# Shaping a minibinder against a Leuconostoc ASCH domain protein

The target is an ASCH domain-containing protein from Leuconostoc. Its binding site lies mostly on beta strands, where hydrophobic side chains sit among polar ones, with a helix alongside.

Target sequence: MLMGLNHDQFVLVQRGTKTIEIGLYDEKRAQLKIGHKILFTDLENNNQIMVSVKQLYKFTTFADLYAQFNGAKVGSNSTDNIEKIVNDTYEIYTPEQERHYGVLAIEMLLGD

Starting minibinder, 73 residues: SIIEELAAYFLKSDKKDQNLMISQFIQGADAAIERGETDLEKAIAEYFIKELKKHGDKKNAEKFESLYEVMSQ

In silico complex, binder last:
């Protein structure tokens, strides 16, 4: 699977701080399996990092997902509460998309 | 061939234009993966890897190697 990340999120994956990627449980992400490779591309400079899927977790809502995982693991600011993180997430995804697809947490392992 | 012309054009381009071409290729590769038909994109990547290595561009060659790997899984 190919994914683009904004530079700040890419750096967090590279450092090992961000270990959870989030998204809609859409058709593309429903095909993911444990052990699949994801190639992240830094949208600023096209640097790349390869990760593998360690685990997949499905949730009904982003709020349920963020209640399960430490904010740093999902790449969120340590000063943000869950309400802010969920509201920021709704700038990317609509509540209608959330209801239609559900949400996915992808736990990642960095490659060698 | 068209692939040869694309590679020659890429090699003549500055870094900003090369990065734009890579971004466009990544978008095409993502769509190809979604369709389940990656033969053309893999052929392009394979040729670019050879030519970039010949011209000493290790960084960009590695980018196309990683894309080839993901398209082949």
């Amino acid at each position: 699977m190919l994914m683009g990340l904004n530079h700040d999120q890419f750096v967090l994956v590279q450092r090992g701080t961000k270990t959870i990627e989030i998204g809609l449980y859409d058709e593309k992400r429903a095909q993911l399996k444990i052990g699949h490779k994801i190639l992240f591309t830094d949208l600023e400079n096209n640097n790349q990092i390869m990760v593998s899927v360690k685990q997949l977790y499905k949730f009904t809502t982003f709020a349920d997902l963020y209640a399960q995982f430490n904010g740093a693991k999902v790449g969120s600011n340590s000063t943000d509460n869950i309400e802010k993180i969920v509201n920021d997430t709704y700038e990317i995804y609509t509540p209608e998309q959330e209801r239609h697809y559900g949400v996915l947490a992808i736990e990642m392992l960095l490659g060698d | 061939s068209i692939i040869e012309e694309l590679a020659a054009y890429f090699l003549k381009s500055d870094k900003k234009d090369q990065n734009l071409m890579i971004s466009q290729f990544i978008q095409g590769a993502d769509a190809a993966i979604e369709r389940g038909e990656t033969d053309l994109e893999k052929a392009i990547a394979e040729y670019f890897i050879k030519e970039l290595k010949k011209h000493g561009d290790k960084k960009n060659a590695e980018k196309f190697e990683s894309l080839y790997e993901v398209m082949s899984q």

The binder meets this site with two helices. On its helix 2, N19, I22 and S23 contact target N46, D30 and I33 rest against target L2, and D30 forms a salt bridge with target K28. Its helix 4 covers target M1, L2, L39, Q48 and M50, and its terminal Q73 reaches target K37.

All structures and changes in binding described here are computed predictions, unconfirmed by measurement. Each round makes one or more replacements in the working design, the best variant so far.

## Round 1: N19→M

The replacement under evaluation is N19→M, and the result is a looser predicted binder than the starting design. Binder N19, on helix 2, makes a backbone hydrogen bond with target N46. Methionine is longer and nonpolar, so it may suit this polar spot poorly, though the variant cannot be placed reliably on the target. N19 stays.

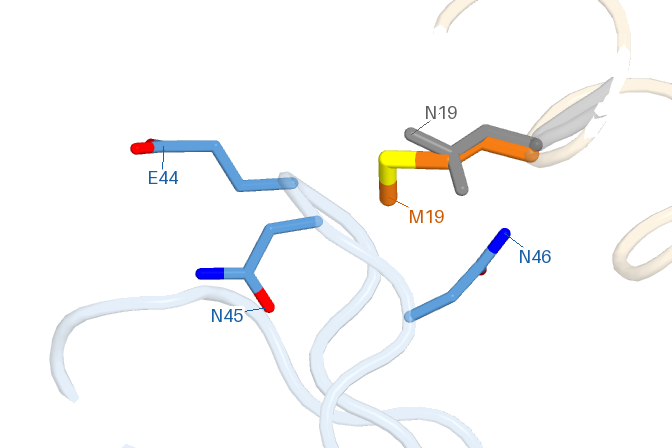
N19→M laid onto the earlier pose near target E44, N45 and N46, with the old side chain gray, the new one orange and target residues blue. Only one of the repeated predictions is pictured each time, with dashes for its possible hydrogen bonds; the discussion ignores those that don't recur across predictions.

## Round 2: K63→Y + L67→Y + V70→Y

As a result of K63→Y + L67→Y + V70→Y, predicted affinity falls sharply. Along binder helix 4, K63 lies against target Q48, while L67 and V70 share target L2 and L39. Three aromatic rings may be too much bulk for this face, but the variant's position is uncertain and no single tyrosine can be blamed. The set is dropped.

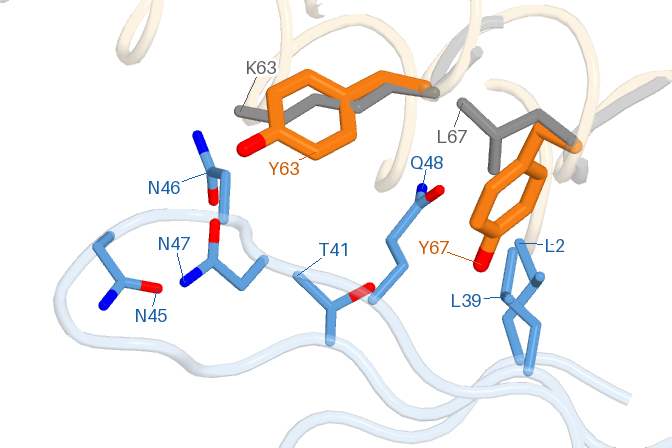
K63→Y and L67→Y laid onto the earlier pose near target L2, L39, N46 and Q48.

## Round 3: V70→L

For V70→L, modelled binding is much lower. Binder V70 nestles among target M1, L2, L39 and M50, whereas the leucine variant finds no dependable fit. Leucine is also hydrophobic, but it reaches farther and branches differently, which suggests that shape matters here and spare room is scarce. V70 is kept.

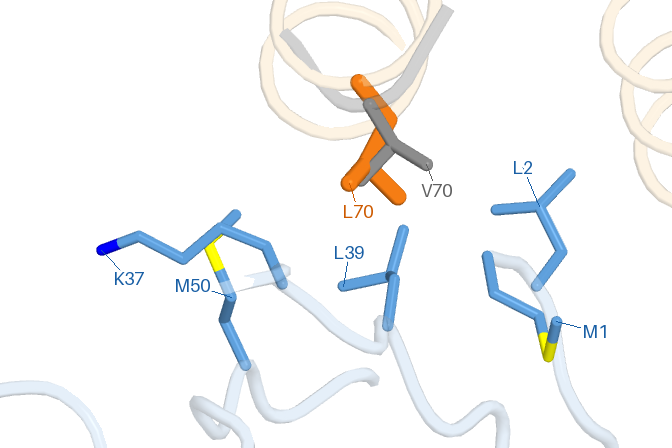
V70→L among target M1, L2, L39 and M50.

## Round 4: N19→Y

Next is N19→Y, a predicted regression from the working design. The original backbone hydrogen bond to target N46 cannot be traced in the unreliable model of this variant. Tyrosine can hydrogen bond too, but its large ring is probably a poor substitute for a compact amide. The binder keeps N19.

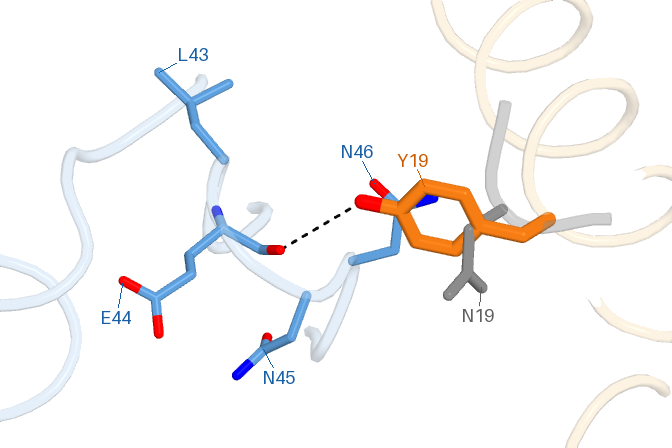
N19→Y beside target L43, E44, N45 and N46.

## Round 5: K63→Q

When it comes to K63→Q, predicted binding stays about where it was. The binder's lysine leans on target Q48, while glutamine instead hydrogen bonds to the backbone of target N46. This looks like an even trade, a reminder that a new hydrogen bond need not bring a net gain. K63 remains.

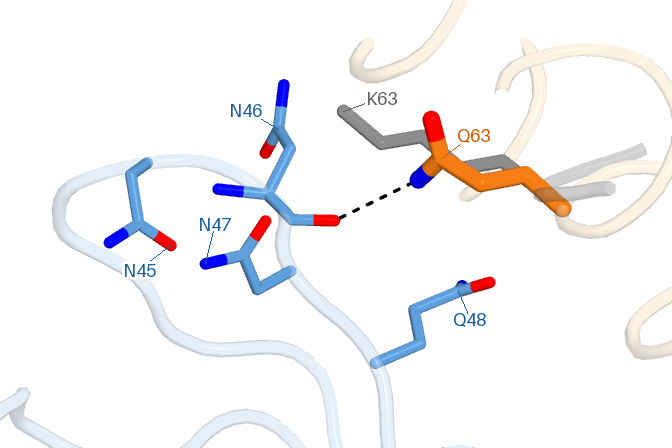
K63→Q near target N46 and Q48.

## Round 6: I33→V + L67→E + Q73→S

Under evaluation is I33→V + L67→E + Q73→S, and the result is expected to bind far more loosely than the working design. Binder I33 and L67 both touch target L2, and Q73 hydrogen bonds to the backbone of target K37. No convincing complex emerges afterward. Placing a charge against leucines is plausibly costly, though shortening the other side chains could also contribute. None is adopted.

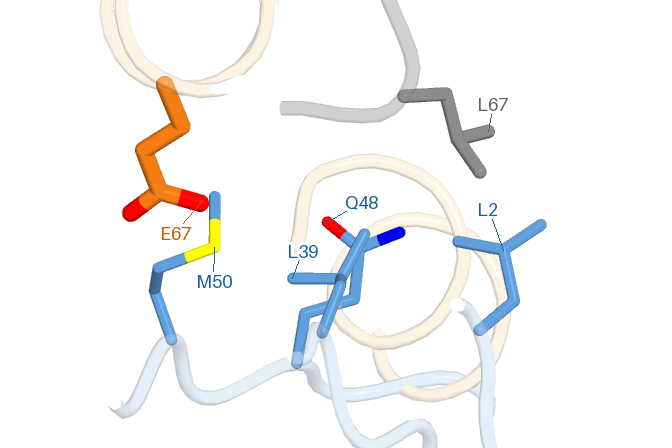
L67→E laid onto the earlier pose near target L2, L39, Q48 and M50.

## Round 7: E69→Y

As a result of E69→Y, computed affinity roughly holds. Glutamate and tyrosine at this helix 4 position both lie against target M50. Since exchanging a charge for a ring preserves the contact, the position appears fairly tolerant. With no clear gain, E69 stays.

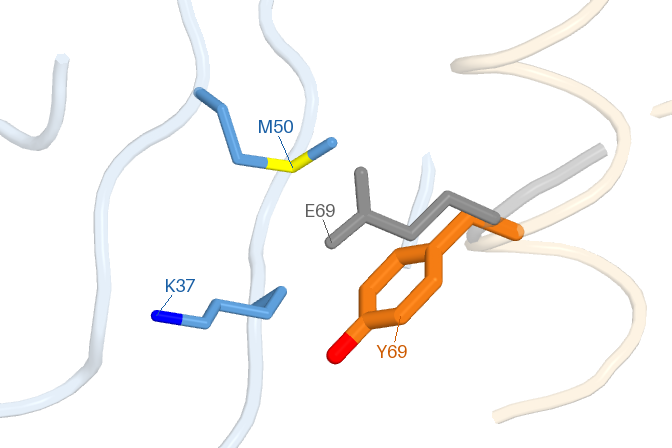
E69→Y beside target K37 and M50.

## Round 8: E34→K

For E34→K, predicted binding is lower. Binder E34, on helix 2, only grazes target K28, but charges act over a distance. The new arrangement is uncertain, although a reasonable inference is that lysine turns attraction into repulsion. The replacement is discarded.

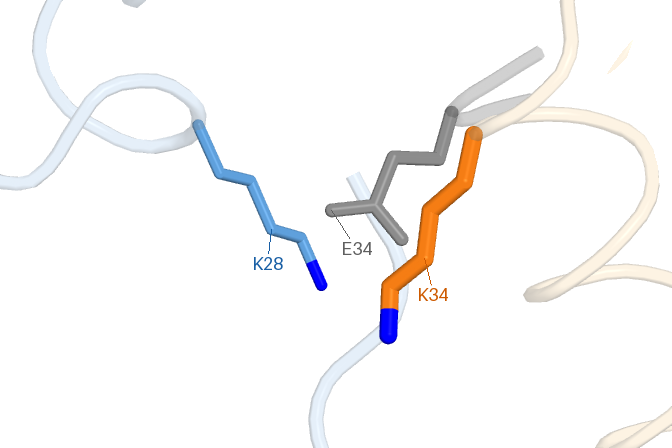
E34→K beside target K28.

## Round 9: L67→V

Next is L67→V, a predicted improvement on the working design. Binder L67 presses against target L2 and L39, whereas the smaller valine only brushes them and target Q48. Elsewhere, binder E34 now settles against target K28. Less bulk on helix 4 may let the whole binder seat more comfortably. V67 is carried forward.

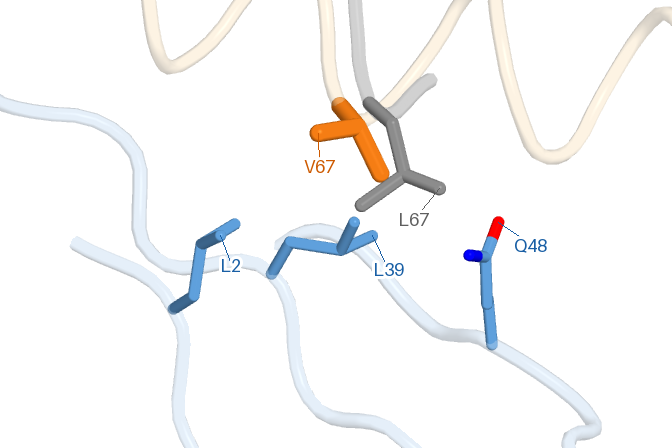
L67→V near target L2, L39 and Q48.

## Round 10: D30→V + S66→M + Q73→W

When it comes to D30→V + S66→M + Q73→W, modelled binding gets much worse. Valine cannot reproduce binder D30's salt bridge to target K28. Methionine adds bulk where binder S66 meets target L39, as does tryptophan where Q73 meets target K37. Any of these could hurt, and there is no trustworthy structure to consult. All are set aside.

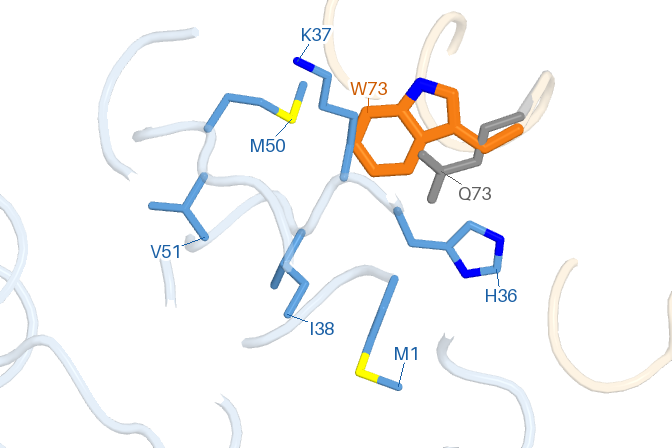
Q73→W laid onto the earlier pose near target M1, H36, K37 and M50.

## Round 11: E62→K

The replacement being tested is E62→K, and it gives a tighter predicted binder than the working design. Both side chains at this helix 4 position merely skim target Q48, although binder Q73 gains a contact with target H36. The local contacts do not explain the improvement; altered charge or a small shift in seating might. K62 joins the working design.

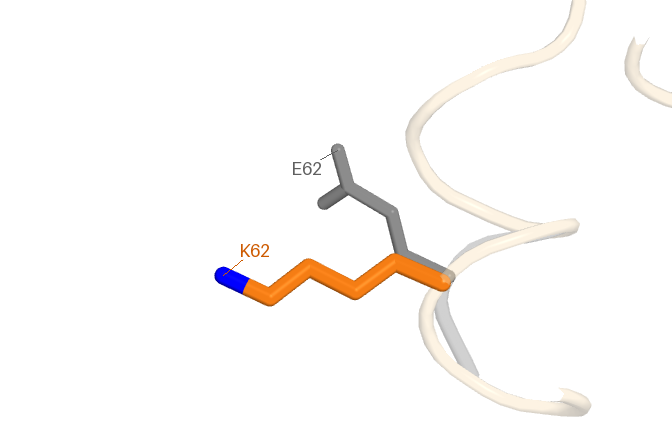
E62→K, with no target residue close enough to be drawn.

## Round 12: I26→W + K62→N

As a result of I26→W + K62→N, expected affinity drops steeply. Binder I26, on helix 2, lightly touches target L2, T41 and Q48, but light contact need not mean room for tryptophan. Asparagine also removes the newly adopted lysine near target Q48. The variant's placement is unresolved and the effects cannot be separated. Neither replacement is kept.

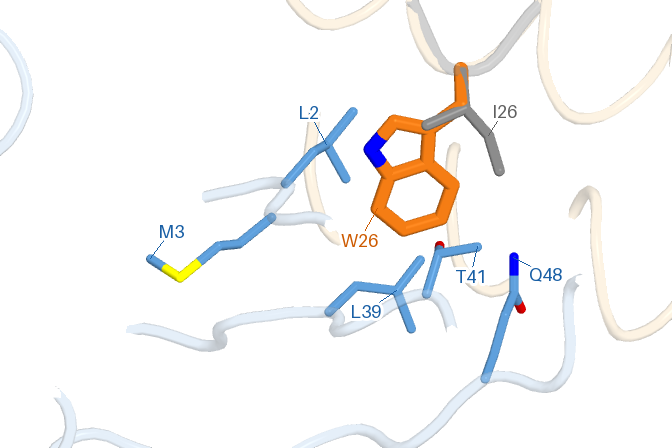
I26→W laid onto the earlier pose near target L2, T41 and Q48.

## Round 13: D30→R + S66→K + Q73→Y

For D30→R + S66→K + Q73→Y, computed binding is far lower. Arginine puts a positive charge where binder D30 pairs with target K28, and lysine brings another beside hydrophobic target L39. Tyrosine replaces the glutamine that holds target H36 and K37. Charge mismatch is a plausible cause, though no reliable pose supports it. The working design is unchanged.

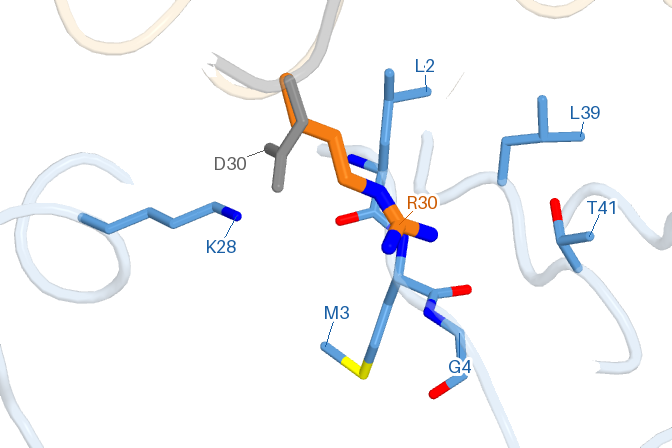
D30→R laid onto the earlier pose near target L2, G4 and K28.

## Round 14: N19→Y + A29→M

Next is N19→Y + A29→M, a large predicted step back from the working design. Tyrosine again replaces the binder residue hydrogen bonded to target N46, while methionine enlarges an alanine just within reach of target L2. The model cannot settle where this variant sits. N19→Y alone costs less in round 4, hinting that methionine adds crowding, but the background now differs. Both are dropped.

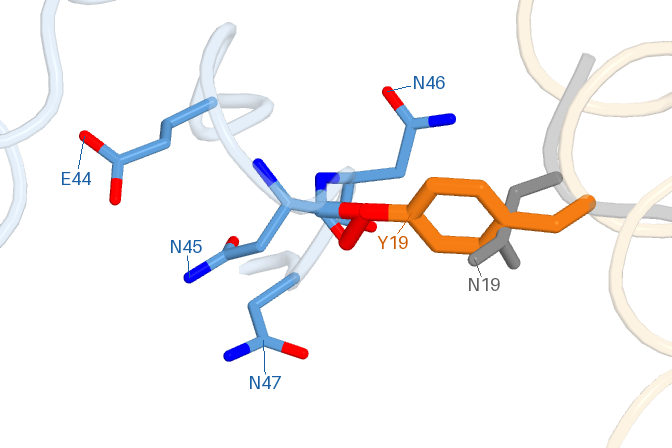
N19→Y near target E44, N45, N46 and N47.

## Round 15: N19→E

When it comes to N19→E, predicted binding gets worse. The backbone hydrogen bond with target N46 gives way to a glancing contact. With methionine, tyrosine and glutamate all faring worse, asparagine's compact shape seems the best match among those tried. N19 stays.

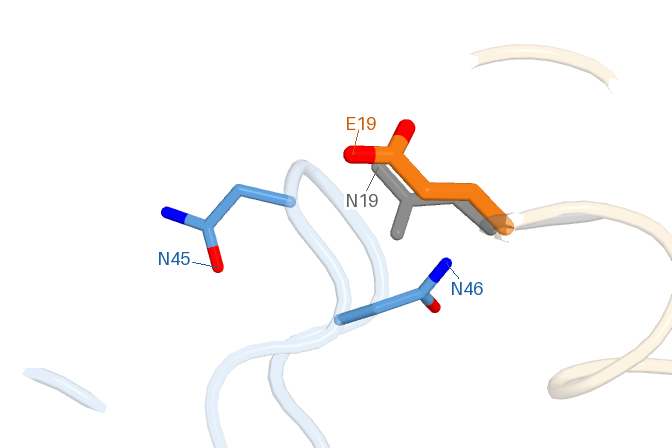
N19→E beside target N45 and N46.

## Round 16: S66→L + V67→M + V70→L

Under test is S66→L + V67→M + V70→L, and the result is a much looser predicted binder than the working design. At this stage binder S66 rests on target L39, V67 on target L2, and V70 on target M1, L2 and M50. Enlarging all three leaves no credible pose, possibly through overfilling. V70→L is already very costly alone in round 3, so the others' roles are unclear. None is retained.

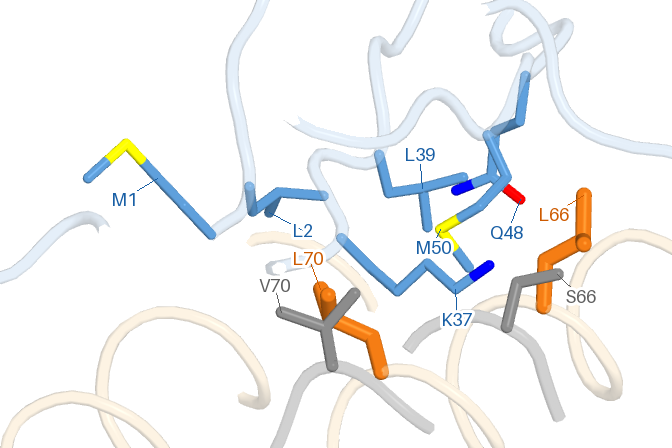
V70→L and S66→L near target M1, L2, L39 and M50.

## Round 17: K63→S + S66→N

As a result of K63→S + S66→N, predicted affinity increases. Binder S63 has only a faint contact with target Q48, where lysine had rested. Binder N66 keeps serine's contact with target L39, reaches target M50 and hydrogen bonds to Q48. A small amide seems well suited to this boundary between polar and hydrophobic surface, though neither replacement is tested alone. Both are carried forward.

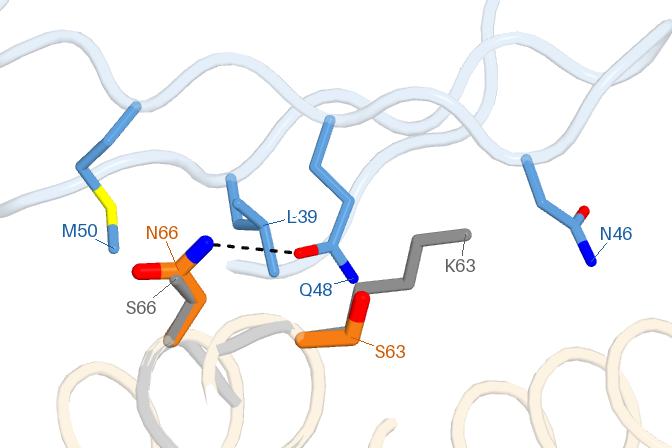
S66→N and K63→S near target L39, N46, Q48 and M50.

## Round 18: E34→Q + S63→Y + E69→I

For E34→Q + S63→Y + E69→I, modelled binding is higher. Binder Q34 gives up the salt bridge that E34 by now makes with target K28, but still lies against it and adds a backbone hydrogen bond with target Q31. Binder Y63 spreads over target N46 and Q48, hydrogen bonding to the N46 backbone. Binder I69 keeps the contact with target M50 using a nonpolar side chain.

Together these changes apparently outweigh the loss of binder N19's hydrogen bond to target N46 and binder V67's packing against target L2. Credit cannot be divided, and all three are kept.

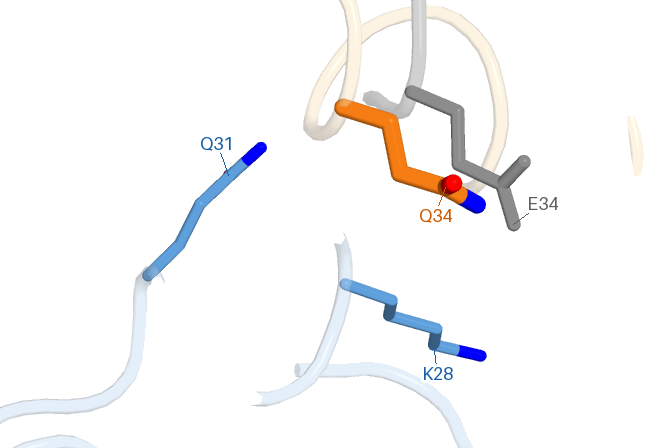
E34→Q beside target K28 and Q31.

## The final design

The best design overall comes from round 18 and carries E34→Q + E62→K + K63→Y + S66→N + L67→V + E69→I relative to the start. It is predicted to bind far better than the starting design, and its interface is modelled with confidence.

Final sequence: SIIEELAAYFLKSDKKDQNLMISQFIQGADAAIQRGETDLEKAIAEYFIKELKKHGDKKNAKYFENVYIVMSQ

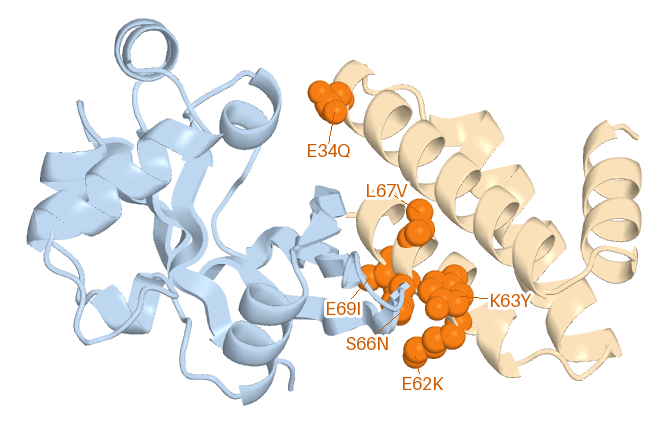
The whole final complex, with the target pale blue, the binder pale orange and side chains that differ from the start as orange spheres.

## What this target wants from a binder

The predictions favor modestly sized hydrophobic side chains over the target's strands: binder I33 on target L2, V70 on target M1, L2 and M50, and the more tolerant position 69 on M50. Valine is preferred to leucine at both binder positions 67 and 70, each shown by a single replacement.

Around that patch, they favor side chains that combine packing with polar contacts. Binder D30 pairs with target K28, Q34 meets target K28 and Q31, Y63 and N66 engage target N46 and Q48 respectively, and Q73 holds target H36 and K37. Support for these comes from the modelled contacts and combined replacements. Single replacements favor asparagine at binder position 19, at least before round 18, and lysine over glutamate at 62.

The predictions argue against extra bulk at binder positions 67 and 70 and against positive charge facing target K28. More tentatively, they discourage charges against target L2 and L39 from helix 4, and large side chains at binder positions 26 and 29.